# Side-chain replacements in a minibinder against a bacterial PTS EIIA domain

The target is a bacterial PTS EIIA type-2 domain-containing protein: MNSDTTTSAPNRRHSSRNGDSETPDIGARKSGTSCATRYGKCMADNVMTRCVRGNHSLRYAAVHRGASAVRLREFFSEDGINLDLASTTKDEVLKELVGLLKLDEKSEQTLVKMLKRRETLGSTGIGQNIAIPHCRALAVNRLRVAFGRKLQGIDFNAIDGKPVHYFFLIVAPPLEVSNQYLPVLGKIAQFAKEADVPEKLAKLGSPKEFLKLLEDKNI

The starting design is a 91-residue minibinder: MESAFEKAFRQLRSELEALREAAKSLSPAVRRRFRKEDRFLEREFRKFSGRRAASGSVSVDEEKAEKKSLEEVMERLDHAYSLFLKAWIAQ

Here is the predicted structure of the unmutated complex.
């Protein structure tokens, strides 16, 4: 009869730095200070920490459950970017955006229908000329994103009553394996919140410049 | 054991629970709009759970109702989440 207590060997190193909140309450000036001056800390935190004031730890946990180090830029490809949308109406632009996903016709029709239904609950035009049309649908088997620009603007019934020029489409299945749907929505909202973004989006000359802009914001 | 529908409802319910905690930081007016979505979603989640607890099999008509419920849950949850995005952008 011989029973030895098992001694577990510890893992190696360690030392993950986490997002201890350094966000001051109000003490800092209202800084339009870009995320660039805090890249090291921002990269550990998800955008939802900054989107919802004051409820950092709970929102952080909810958004980060499926979060990864994947930056917003990585979700887009040049094929999903159209800087010269032809549409002039809300319904047309939803269809044109879905077209960038290059799905079969039946899936495309289903997504357009679901996006239109989603819009009836309340516009996804979040103000400042930006909309984030989004839905979950059985018609897709993974997270898909697209970006569209209409410089002339489209009446999208946005919350601020202004036309929408910049459209971020995001669709995902009900059970998204990487759990990135809410994190990607949060990353887009963080990008859209930055004061210089509408001007920079207006000046884009190519899909590669869009991807570079996302990379430079490092979200 | 757990079907694709059951996994989807469980994940979406977990997302609603996270939004409930986050909603504590919203203005009263936006919180009121959020509570409307929250009540609808909770009712749908209870109906789904009750059906599955009561029977091991689900009829074809019940499956159709569950698919429709899932679509409505997804739409309303996405709307609820957008209330947070809009409130944040307006600041």

The site combines target arginines R117, R118 and R136 with nonpolar patches around target L121, I126 and L185. The binder lays helix 3 across it, supported by helix 1. All structures and outcomes here are computed predictions, not assay results. Below, residues belong to the binder unless assigned to the target.

## The middle and end of helix 3

The first candidate carries Q11H, S82Y and I89R, and predicted binding drops. Originally, S82 hydrogen-bonds to target R118, I89 rests against target I126 and K193, and Q11 only grazes the site. No reliable pose emerges, so crowding by tyrosine or a misplaced arginine charge remains conjecture.

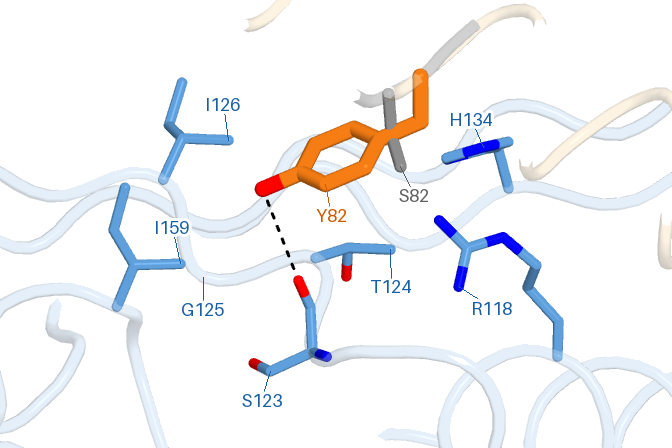
S82Y near target R118 and H134, with the old side chain gray, the new one orange and target residues blue. Dashes in these pictures mark polar contacts in a single prediction; a bond that most other predictions lack is treated as absent in the text.

Once L12V, Y81Q and L85A are made, the binder is expected to grip far more loosely than the starting design. Y81 had covered target M48, L182 and L185, while both leucines made marginal contact. The new pose is uncertain, but every replacement removes nonpolar surface, plausibly weakening the interface or the fold.

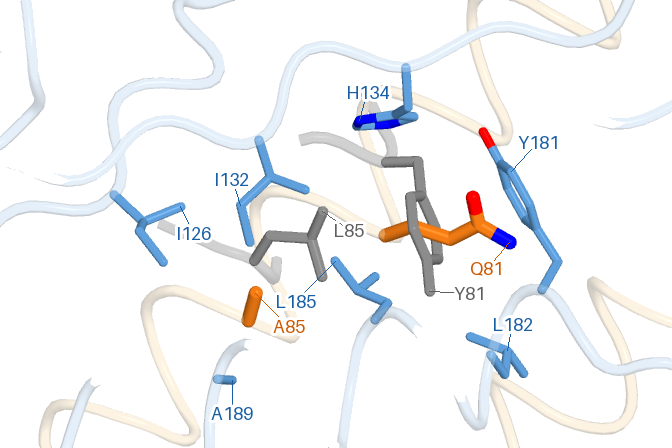
Y81Q and L85A near target L182, L185 and A189.

S25R, H79Y and W88F together amount to a large predicted upgrade and become the running best. Y79 keeps histidine's contacts with target R118 and L121 and adds target G122, though a backbone hydrogen bond disappears. F88 preserves tryptophan's contacts with target A189, Q190 and K193, while R25 has no stable partner. The pose shifts, bringing Y81 against target Y181. Better-fitting rings may be responsible, but no replacement is isolated.

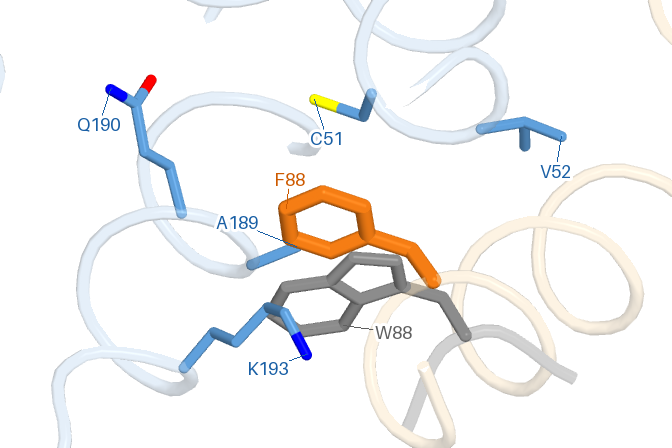
W88F near target A189, Q190 and K193, with the old binder overlaid on the new pose.

The set R25G and D78G roughly matches the running best in the model and is not retained. D78 had nestled against target H134, C135 and Y181, hydrogen-bonding to target H134, R136 and Y181. Glycine keeps only the backbone bond to target H134. G25 brushes target V52, and F88 gains target V47 as the pose shifts. The aspartate side chain thus appears dispensable, unless these changes compensate.

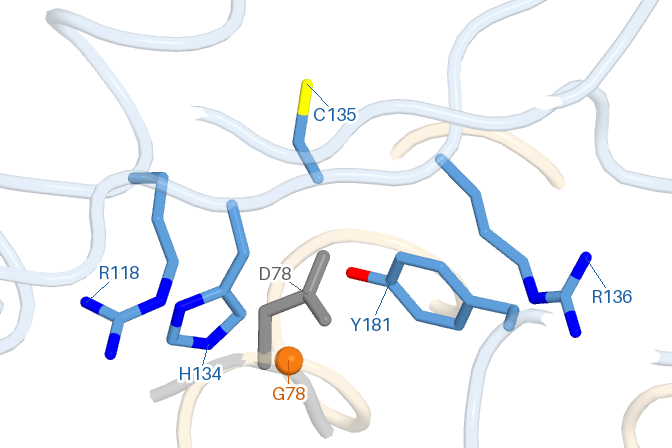
D78G near target H134, R136 and Y181.

One would expect the R25D and F88W variant to bind far more weakly than the running best. In a different pose, W88 keeps phenylalanine's partners and adds target Y60, while D25 skims target S57 and R59. The smaller ring may seat better, although the charge reversal could also matter.

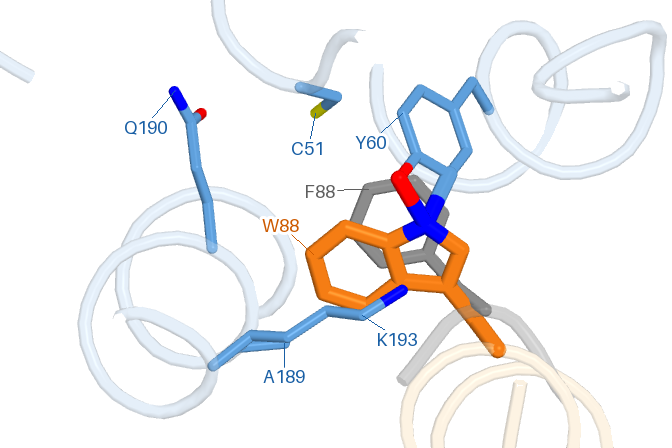
F88W near target Y60 and K193, with the old binder overlaid on the new pose.

With L70S and K86F, modelled binding holds about steady, and neither is kept. S70 loses leucine's contact with target P174. F86 gives up a hydrogen bond to the backbone of target S123 and lies against target I159 and D160. Gains elsewhere, including a salt bridge from D78 to target R136, may offset the losses.

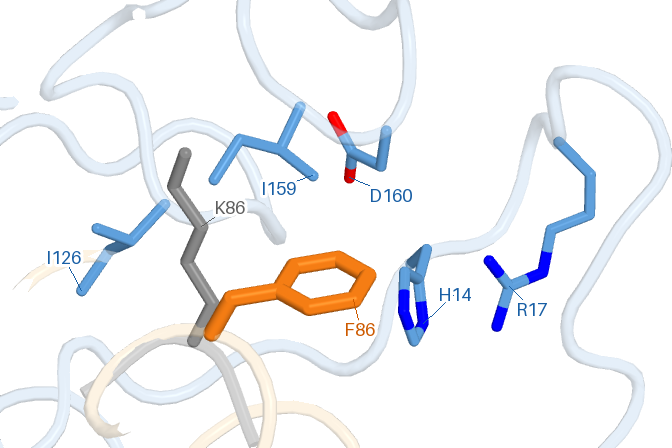
K86F near target I159 and D160, with the old binder overlaid on the new pose.

## Helix 1 and the binding face of helix 3

Once E15F and R43K are introduced, the predicted grip is far looser than that of the running best. E15 had formed a salt bridge with target R136. F15 still touches target L182 and reaches target G40, but in a different pose. Because position 43 makes no lasting contact either way, the lost charge pair is the likelier cause.

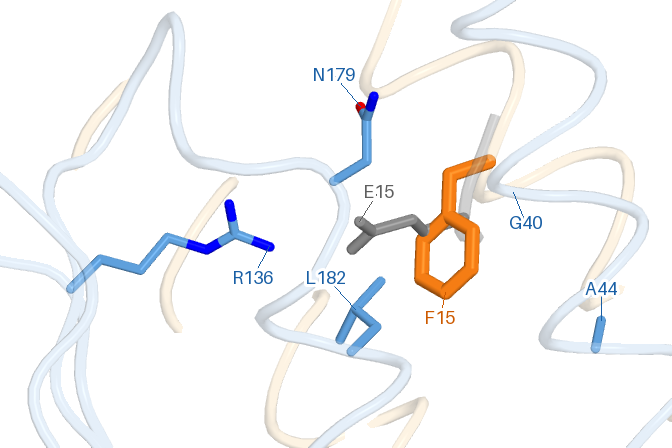
E15F near target G40, R136 and L182.

The combination E15R, R20M and D78F represents a large computed downgrade. R20 had no stable partner, but both acidic residues engaged target R136. With no dependable pose, one can only infer that R15 repels that arginine or that F78 overfills the space beside target H134.

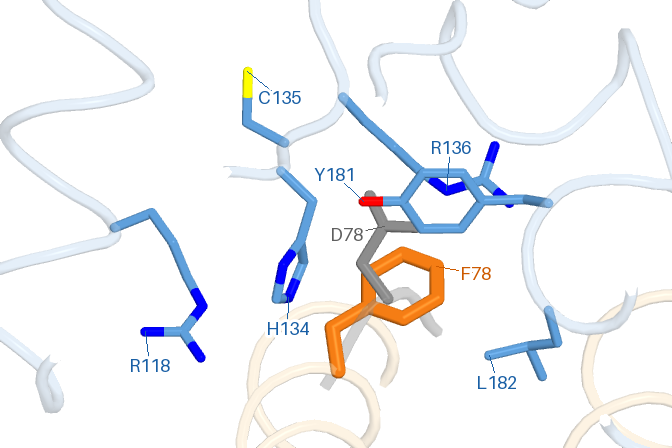
D78F near target H134, R136 and Y181.

The set R13E, S14N and I89N is predicted to fall far short of the running best. Positions 13 and 14 have no steady partners before or after. I89 had packed against target I126, A192 and K193, whereas asparagine scarcely reaches this patch, and K86 also loses target I126. A polar amide probably substitutes poorly for isoleucine's hydrocarbon.

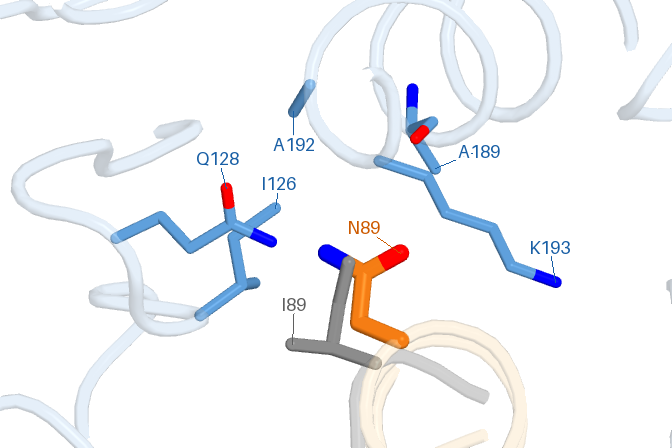
I89N near target I126, A192 and K193.

The A18S, R76L and S82T variant would be expected to bind much more weakly than the running best. Of the original residues, only S82 had a firm contact, its hydrogen bond to target R118. Threonine keeps a hydroxyl, but its branching may crowd the site or strain the helix. No trustworthy pose is available to settle the cause.

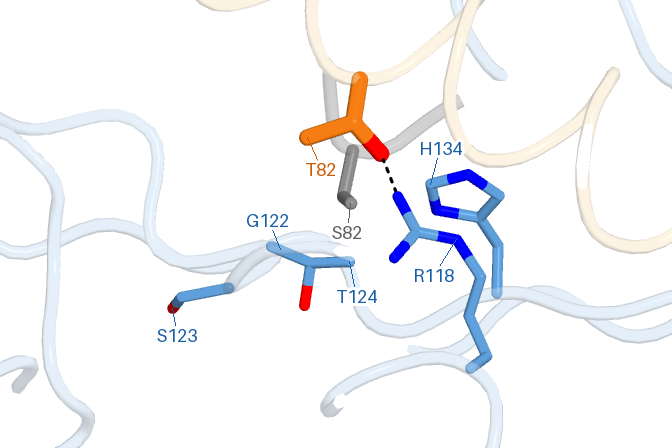
S82T near target R118, S123 and H134.

## Helix 3 beside target L121 and H134

With R33E and Y79F, computed binding falls. E33 loses arginine's glancing contact with target L121. F79 retains target R118, L121 and G122, but the pose shifts, separating Y81 from target L185 and L12 from target R136. The tyrosine hydroxyl may help position the helix, though the charge reversal confounds that reading.

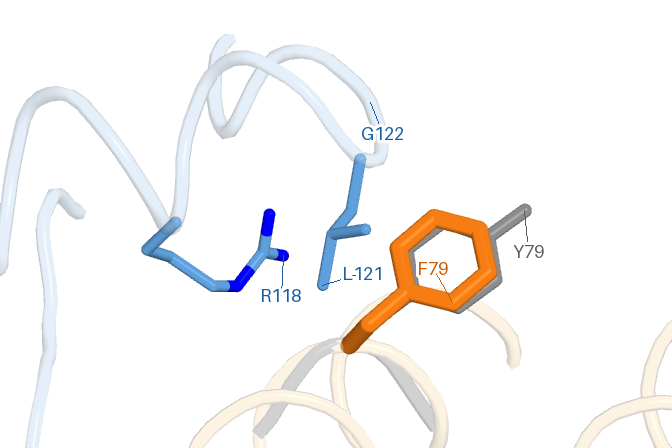
Y79F near target R118, L121 and G122, with the old binder overlaid on the new pose.

Once R43I and D78W are made, the binder is predicted to hold far more loosely than the running best. R43 had no persistent contact, whereas D78 sat closely against target H134, C135 and Y181. As with phenylalanine, no credible pose results. Since glycine was tolerated, excess bulk is a better explanation than lost charge.

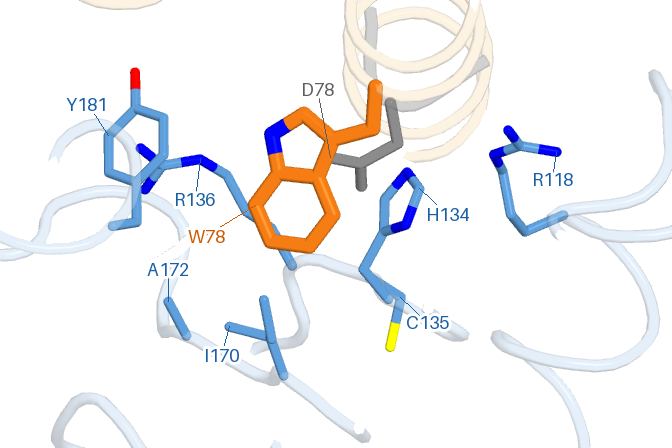
D78W near target H134, C135 and Y181.

R33K and E75W can be regarded as a predicted upgrade, and this candidate becomes the running best. W75 trades glutamate's salt bridge with target R117 for a hydrogen bond to that residue's backbone, while still lying against target R117 and L121. In the shifted pose, E72 takes over the salt bridge and F84 meets target M48. K33 has no stable partner, so the broad indole ring is the likelier contributor.

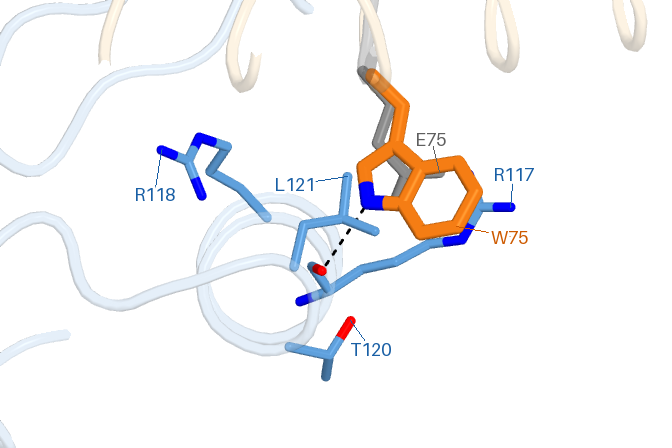
E75W near target R117 and L121.

## The rim and the C-terminus

The set Q11R, A23Q and Q91S greatly underperforms the running best in the model. R11 exchanges a hydrogen bond to target N179 for contacts with target L175 and E176. S91 gains a backbone bond to target K193, and position 23 stays unengaged. Meanwhile, L12 loses target R136 and E15 loses target L182, suggesting that helix 1 is less well seated.

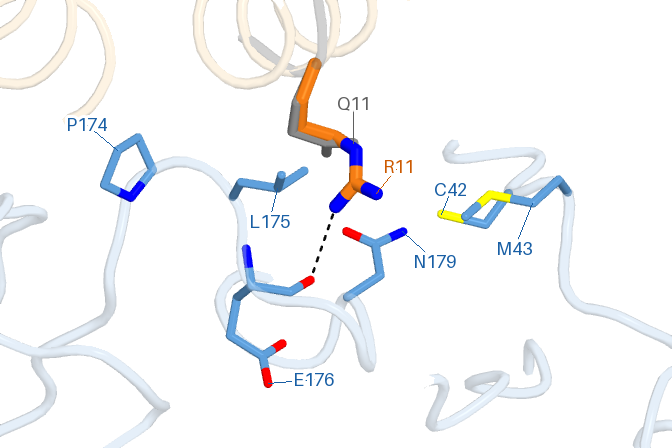
Q11R near target L175, E176 and N179, with the old binder overlaid on the new pose.

One would expect the R76Y, I89V and Q91S variant to bind far less tightly than the running best. Y76 loses a faint contact with target L121, and S91 hydrogen-bonds to target K193. V89 touches target A189 instead of target I126 and K193, and the E72 salt bridge breaks. Valine may be too short, though Q91S, shared with the previous candidate, is also suspect.

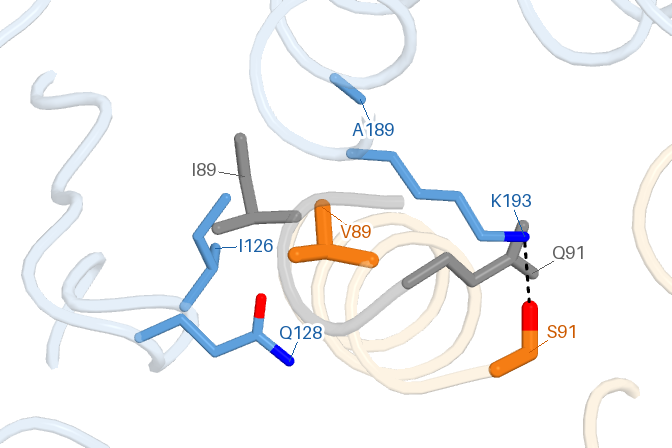
I89V and Q91S near target I126, A189 and K193, with the old binder overlaid on the new pose.

With E21R and K36E, predicted binding drops sharply. Neither position steadily touches the target before or after. D78 loses a backbone bond to target R118 and gains packing against target Y181, but these small changes do not explain the result.

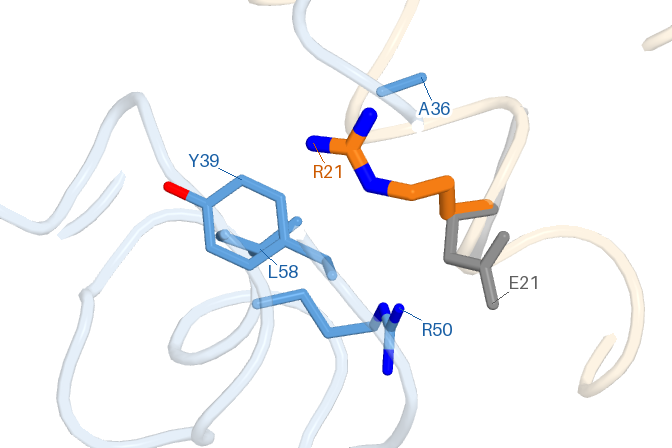
E21R with target Y39, R50 and L58, with the old binder overlaid on the new pose.

## The interface as a whole

The best design carries S25R, R33K, E75W, H79Y and W88F, and is predicted, in a confident pose, to bind far better than the start.

Its sequence is: MESAFEKAFRQLRSELEALREAAKRLSPAVRRKFRKEDRFLEREFRKFSGRRAASGSVSVDEEKAEKKSLEEVMWRLDYAYSLFLKAFIAQ

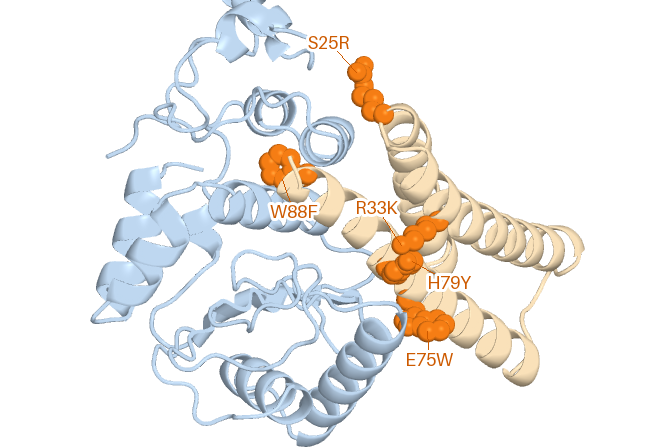
The final complex, with the target pale blue, the binder pale orange and side chains that differ from the start as orange spheres.

The predictions favor an aromatic-rich face on helix 3: W75 and Y79 around target L121, Y81 against target L182 and L185, and F88 beside target A189 and K193. They also favor a full-length isoleucine at 89, reaching target I126. Among polar contacts, they favor an acid at 15 for target R136 and a small serine at 82 for target R118, with E72 pairing with target R117. Position 78 appears to need a small residue, while 70 and 86 seem more permissive.

Because the replacements come in groups, these preferences remain inferences. The predictions argue against bulky rings at 78 or 82, polar or shorter residues at 89, and removing the acid at 15 or the ring at 81. They also counsel caution with charge reversals, even away from the interface.